Client: My target is a GyrI-like small molecule binding domain-containing protein from an unclassified Lactobacillus. The site mixes aromatic and methionine side chains with charged groups and exposed strand backbone. How does a minibinder cover the greasy parts while satisfying the polar ones?

The target sequence is: MSKIKIDSFLFGGEPHFPSELDEDGSFQSAWNEFYNSSEFNEVINQLKGQHFPLRALGITQFGPENFMYWVGLELPSDKFEIPEKWMKLELPAGTAYEEKRLDLGWRELPVEFSINLVYNAADKEQAKLPTNISYTDKPYFVERIKLNEDLSEPKEHQYFIYEGIEEEPLED

The starting binder, 63 residues long, is: EEEVRVYRVREGFEVRLLRKENGVRIIIDFDGRTYSIRLRNQNNEDLIDSFIESVIEFFLEQR

Co-folded model of the target and the binder:
């Protein structure tokens, strides 16, 4: 587990709610629908054309009890065009706690499992993460997955939780 | 920054849609807590309305 500096970045995709969880606690069905859409293919091709790294983003917003789950892709800039039905979410710059894995699956992991990877590592390091990220100014848990160009084998799985400042909203 | 719409769901629960130069900000005041979502440019107005309704339904289920 590492303490890192995150630059501001952009997400393009769609939100989901806990009623859409699969029985195993993952959003595998939502990911499969997203991954198989024509919109996904169009955006992937545009990202490749701009030589931008292909990064899938699973973002839990507001913490484990009151969360939305965003399924999408990292975007290179605010000017990058996305499908009309996608939303463009801004993720803040800040300090975060990170875990990296190479041997975990993509899309089939329960959200609770992924979050606990970071919290368990932070506990071992005696890092002071918020008990509930919903009450911080940066209420995001991010799964950032680096994809290869044929999308068959993800190369690197990055999981992070923003350190944040509790009880102070920091939306722009 | 311009306030475009206010959803007054119930006492202690209000959602405000604010227009910003590069998109919208959705502010959710729920039982003494404030949450914020920033969406950048090119948002479909019908999509934003549908999203806010889903957010409202979600927060009401959490109590």
């Amino acid at each position: 587990m590492s303490k890192i500096k995150i630059d501001s970045f952009l997400f393009g995709g769609e939100p989901h709610f806990p009623s859409e969880l699969d029985e195993d606690g993952s959003f595998q069905s939502a990911w499969n629908e997203f991954y198989n859409s024509s919109e996904f293919n169009e955006v992937i091709n545009q990202l490749k054309g701009q030589h931008f790294p292909l990064r899938a983003l699973g973002i839990t917003q507001f913490g484990p009890e009151n969360f939305m789950y965003w399924v999408g892709l990292e975007l290179p800039s605010d000017k990058f065009e996305i499908p009309e039905k996608w939303m463009k979410l801004e993720l803040p710059a800040g300090t975060a706690y990170e875990e990296k894995r190479l041997d975990l699956g993509w899309r089939e992991l329960p959200v609770e499992f992924s979050i606990n990877l970071v919290y368990n590592a932070a506990d071992k390091e005696q890092a002071k993460l918020p008990t509930n990220i919903s009450y911080t100014d940066k209420p995001y848990f991010v799964e950032r997955i680096k994809l290869n160009e044929d999308l068959s084998e993800p190369k690197e799985h990055q999981y992070f939780i923003y350190e944040g400042i509790e009880e102070e909203p920091l939306e722009d | 920054e311009e306030e475009v719409r206010v959803y007054r769901v119930r006492e202690g629960f209000e959602v405000r849609l604010l227009r910003k130069e590069n998109g919208v900000r959705i502010i959710i005041d729920f039982d003494g807590r404030t949450y914020s979502i920033r969406l950048r440019n090119q948002n479909n107005e019908d999509l934003i309305d549908s999203f806010i309704e889903s957010v409202i339904e979600f927060f009401l289920e959490q109590r």

Consultant: All structures and outcomes here are computed, not measured. The starting binder is our initial template. Its fourth strand hydrogen-bonds to the backbone of target K88, while its helix covers a hydrophobic patch including target F17, M68, W70 and M87.

Client: What does R38I/R40Y/F51Y do?

Consultant: It is predicted to be very harmful. Binder R38 only grazes the target, but R40 forms salt bridges with target D78 and E90, and F51 sits against P15, M68, W70 and M87. The candidate has no reliable pose. Burying a hydroxyl at 51 could be costly, though no mutation is isolated.

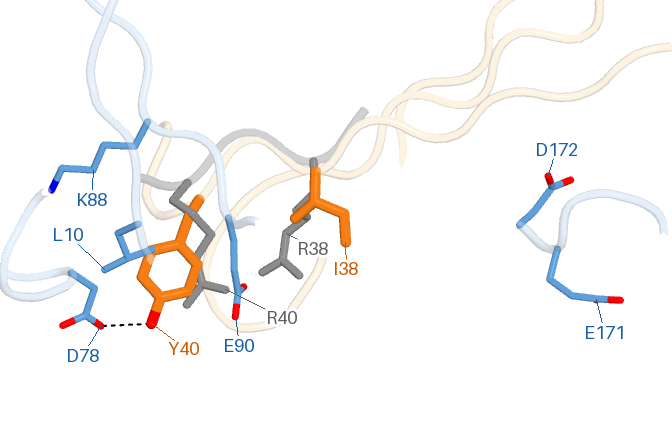
R40Y and R38I near target D78, K88 and E90, with old side chains gray, new ones orange and target residues blue. Dashes in these pictures mark polar contacts in a single prediction; only those that persist from model to model count as bonds in the text.

Client: And L39F?

Consultant: That is computed to be strongly unfavorable. Binder L39, on the fourth strand, rests on target M87 and L89, and with phenylalanine no convincing complex emerges. I infer that the ring is a poor fit for that space.

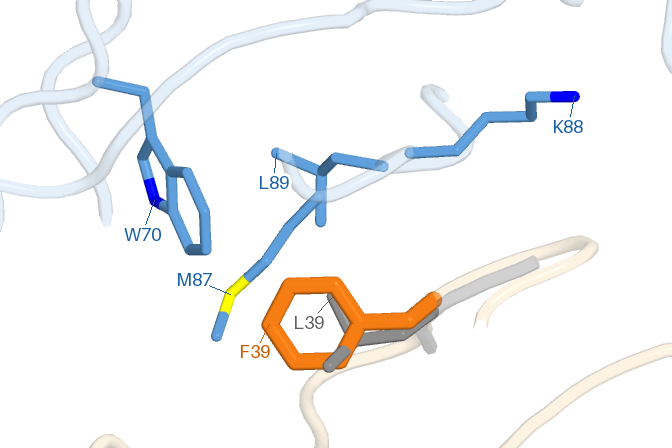
L39F laid onto the template's pose, near target W70, M87 and L89.

Client: How about Q42D/L47M/Q62M?

Consultant: The combination is predicted to be very harmful. The binder's loop residues Q42 and Q62 make little contact, whereas helical L47 lies against target K85 and M87. That makes 47 a suspect, but without a dependable pose the cause stays open.

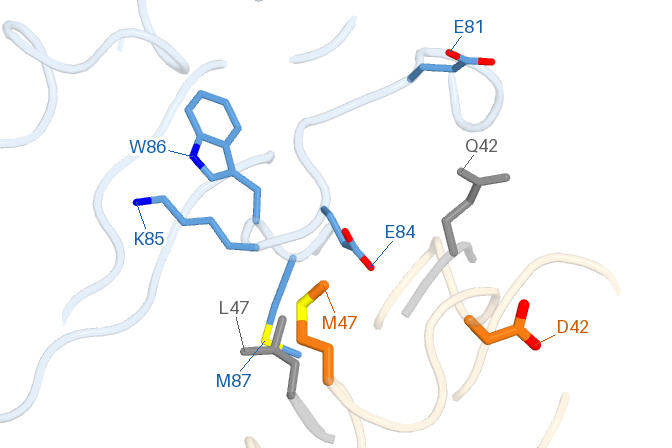
L47M and Q42D near target E84, K85 and M87.

Client: What happens with F58L?

Consultant: It is computed to be strongly favorable and becomes the template. Binder F58, in the helix, touches target F17, P18, N66 and F67. Leucine keeps all but F67 in this model, and binder F51 now reaches target F17. A smaller hydrophobic side chain may let the helix settle more snugly.

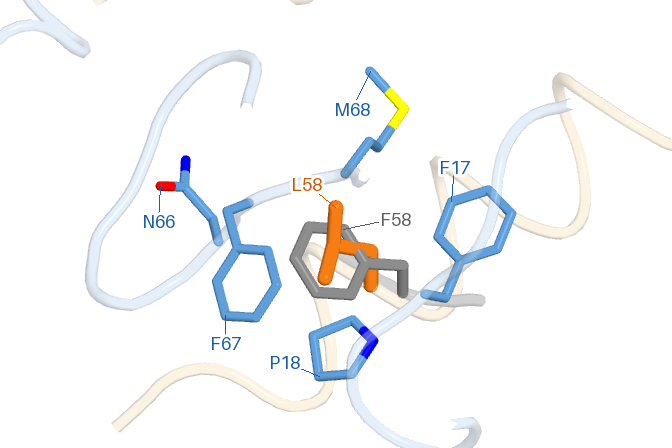
F58L near target F17, P18, N66 and F67.

Client: What about R33K/Y35H/N41Q/L47F?

Consultant: Together they are predicted to be very harmful. In the template, binder R33 meets target Y135, Y35 meets F62 and S134, N41 hydrogen-bonds to the D78 backbone, and L47 covers K85 and M87. The candidate's placement is uncertain, so I cannot apportion the damage.

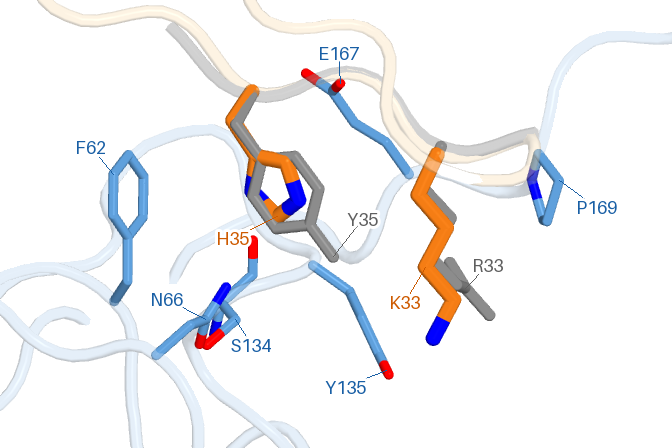
Y35H and R33K laid onto the template's pose, near target F62, S134 and Y135.

Client: And L47F alone?

Consultant: By itself it is computed to be strongly unfavorable. Leucine's fit against target K85 and M87 gives way to no trustworthy pose, suggesting that this spot cannot accommodate a ring. This mutation could suffice to explain the previous candidate.

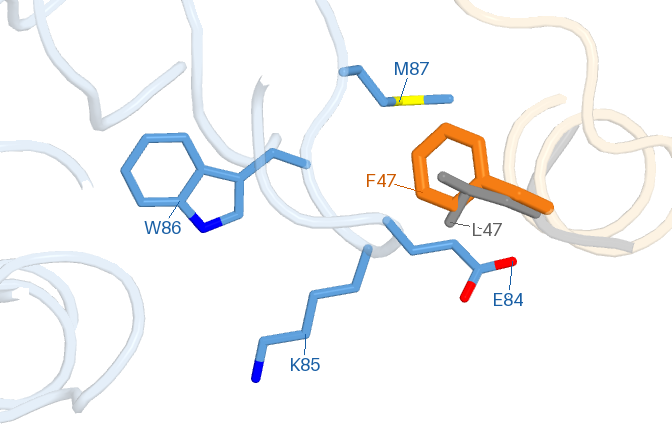
L47F laid onto the template's pose, near target K85, W86 and M87.

Client: How does Y35H/N44R/S54V fare?

Consultant: It is predicted to be very harmful. Binder Y35 lies on target F62 and S134, N44 brushes E84, and S54 touches F17. No clear binding mode remains. The smaller, more polar histidine may cover F62 poorly, but it is never tested alone.

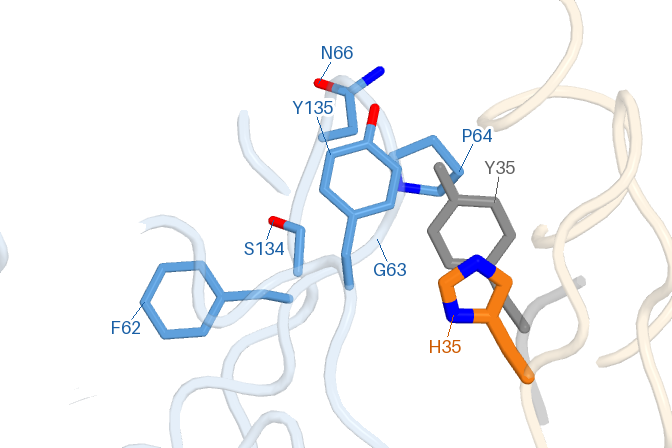
Y35H near target F62, S134 and Y135.

Client: What does R40V do?

Consultant: It is predicted to be harmless, with no real gain, so the template stays. Valine gives up the salt bridges to target D78 and E90, yet touches both and keeps the backbone hydrogen bond to K88. Strand pairing apparently matters more here than charge.

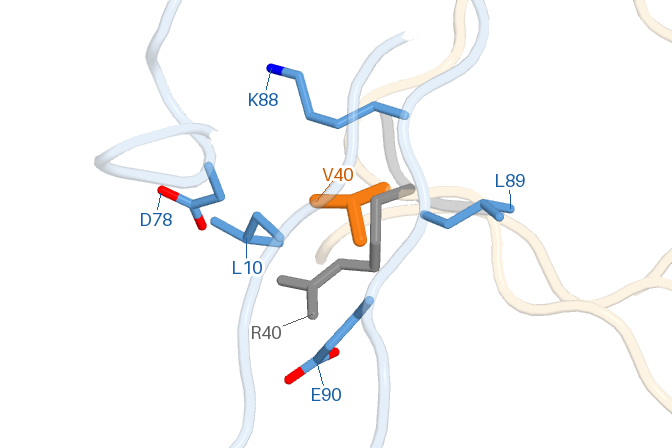
R40V near target D78, K88 and E90.

Client: And R33N/L39I/Q62N?

Consultant: This set is computed to be strongly unfavorable. Binder R33, L39 and Q62 contact target Y135, M87 and N66, respectively, and the candidate cannot be placed reliably. Isoleucine branches nearer the backbone than leucine and might fit badly at 39, though the other mutations may contribute.

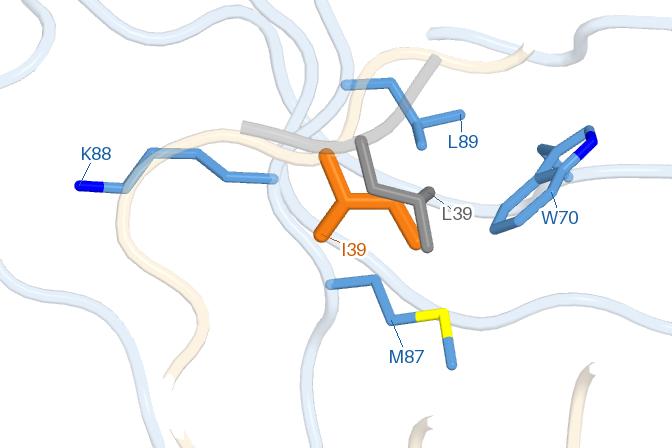
L39I near target W70, M87 and L89.

Client: What about R33V?

Consultant: That one is predicted to be harmless, and the template is unchanged. Valine leans on target Y135 as arginine does, and binder R40 adds packing against target D78. The Y135 contact seems not to require a positive charge.

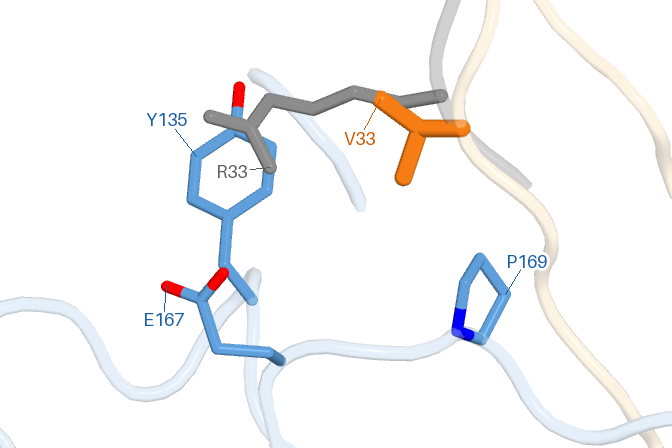
R33V near target Y135, E167 and P169.

Client: How about D29N/R38Y/E53R?

Consultant: It is computed to be favorable, giving us a new template. Binder positions 29 and 53 have no stable target contact before or after, and Y38, like arginine, only skims K88 and L89. Elsewhere, binder N44 and Q62 gain hydrogen bonds to target E84 and N66, and Y35 reaches G63, while F51 loses F17. The mutated residues' own contacts do not explain the gain.

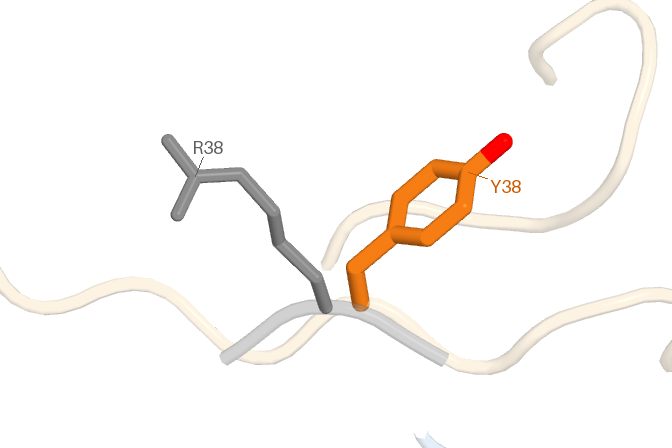
R38Y, with no target residue close enough to be drawn.

Client: What does R40H give?

Consultant: It is computed to be neutral and is not kept. Histidine replaces the salt bridges to target D78 and E90 with hydrogen bonds, touches L89 and preserves the backbone bond to K88. Binder Y35 also shifts from target G63 and P64 toward F62 and S134. Again, position 40 looks tolerant while the strands stay paired.

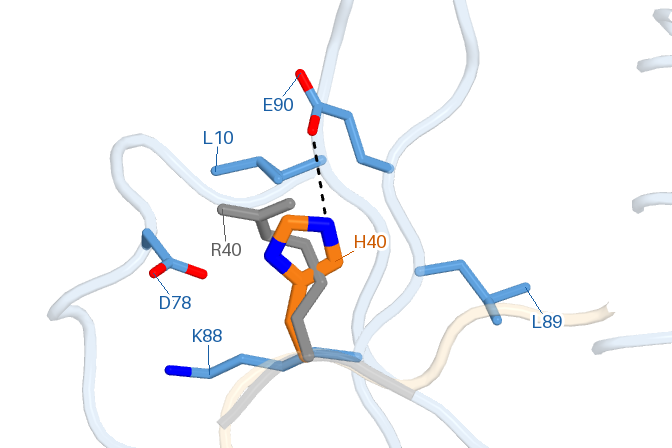
R40H near target D78, K88, L89 and E90.

Client: And Y35W?

Consultant: It is predicted to be harmless but no improvement, so tyrosine stays. Tryptophan retains target G63 and P64, reaches Y135 and hydrogen-bonds to the S134 backbone. There seems to be room for a larger ring, although the added contacts bring no evident benefit.

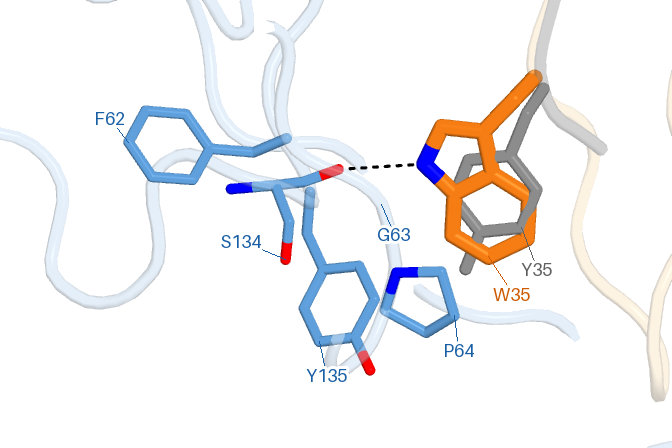
Y35W near target G63, P64, S134 and Y135.

Client: What happens with Y35S/I37L/F51L/Q62M?

Consultant: The group is predicted to be very harmful. It removes the binder's rings at 35 and 51, reshapes the side chain at 37 against target M68, and forfeits Q62's hydrogen bond to target N66. No credible pose results. Lost aromatic packing is a plausible cause, but not an isolated one.

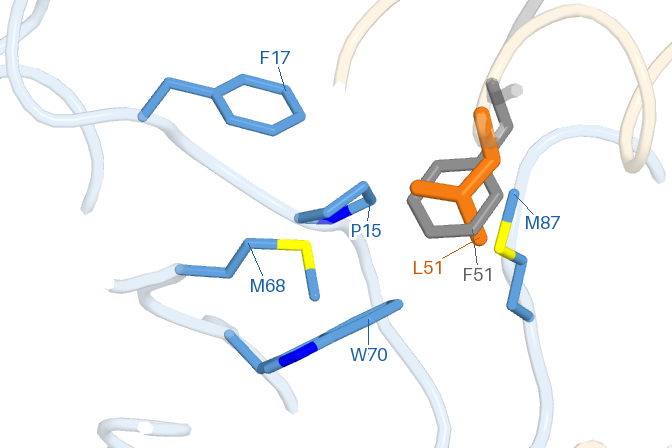
F51L near target P15, M68, W70 and M87.

Client: How does K20E/Y38F/R40V/S54R fare?

Consultant: It is computed to be favorable and takes over as the template. Binder position 20 stays off the interface, and 38 remains marginal. V40 loses the salt bridges but keeps the K88 backbone bond and lies on target K88, L89 and E90. R54 touches target F17, as serine does. Binder G32 and R33 gain hydrogen bonds to the backbone of target L170 and E167, which may help. R40V alone is neutral on an earlier template, and no single mutation can take the credit.

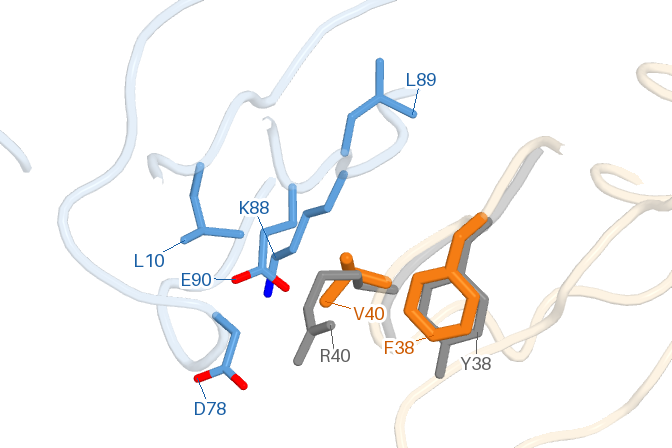
R40V and Y38F near target K88, L89 and E90.

Client: What about G32S/L47F/F51L/Q62R?

Consultant: That is computed to be strongly unfavorable, with no dependable pose. It alters binder G32, which pairs with target L170, and Q62, which hydrogen-bonds to N66, along with L47 and F51 on the hydrophobic patch. L47F is already damaging alone, so this says little about the others.

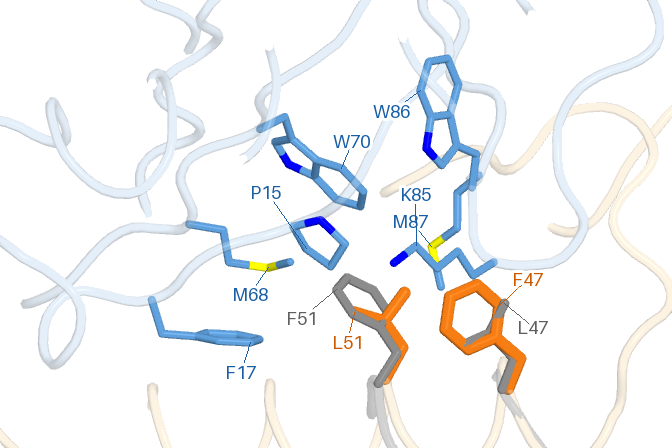
F51L and L47F near target F17, W70, K85 and M87.

Client: And R33L/F38T/L47M?

Consultant: It is predicted to be very harmful, although a pose survives. Binder L33 keeps target Y135 and P169 but cannot make arginine's hydrogen bond to E167. T38 stays peripheral, and M47 still meets K85 and M87. Binder N44 loses its bond to target E84, and V40 trades L89 for D78. The lost hydrogen bonds may matter, but these modest changes do not fully explain so large a drop.

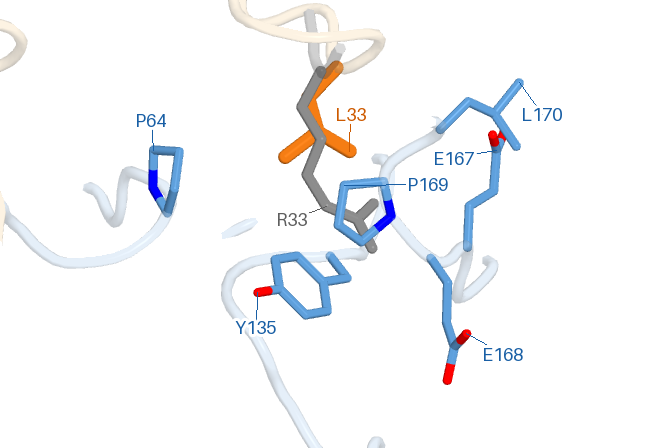
R33L near target Y135, E167 and P169.

Client: Which design comes out best?

Consultant: The template made with K20E/Y38F/R40V/S54R, which differs from the start by K20E/D29N/R38F/R40V/E53R/S54R/F58L. It is predicted to be far better than the starting binder, with a confidently modelled interface.

Its sequence is: EEEVRVYRVREGFEVRLLREENGVRIIINFDGRTYSIFLVNQNNEDLIDSFIRRVIELFLEQR

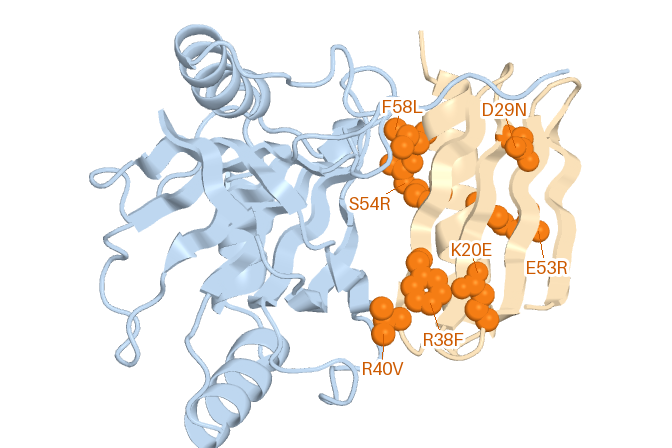
The whole final complex, with the target pale blue, the binder pale orange and side chains that differ from the start as orange spheres.

Client: So what does this target want from a binder?

Consultant: The predictions favor closely fitting hydrophobic side chains beside a paired strand. Leucine suits binder 39 and 47, against target M87, and 58, against F17 and P18. Phenylalanine is worse at each, so avoid it there. Binder I37 and F51 complete the patch around target M68 and W70 and are best retained, though they change only alongside other mutations.

Binder 40 should keep its backbone bond to target K88, with arginine, valine or histidine all acceptable. Tyrosine or tryptophan suits 35, while smaller polar residues there appear only in poor combinations. Valine is tolerated at 33 on an earlier template, but arginine can also reach the backbone of target E167. Around the rim, the favored design has hydrogen bonds from binder G32, N41, N44 and Q62 to target L170, D78, E84 and N66, respectively, and I would preserve them.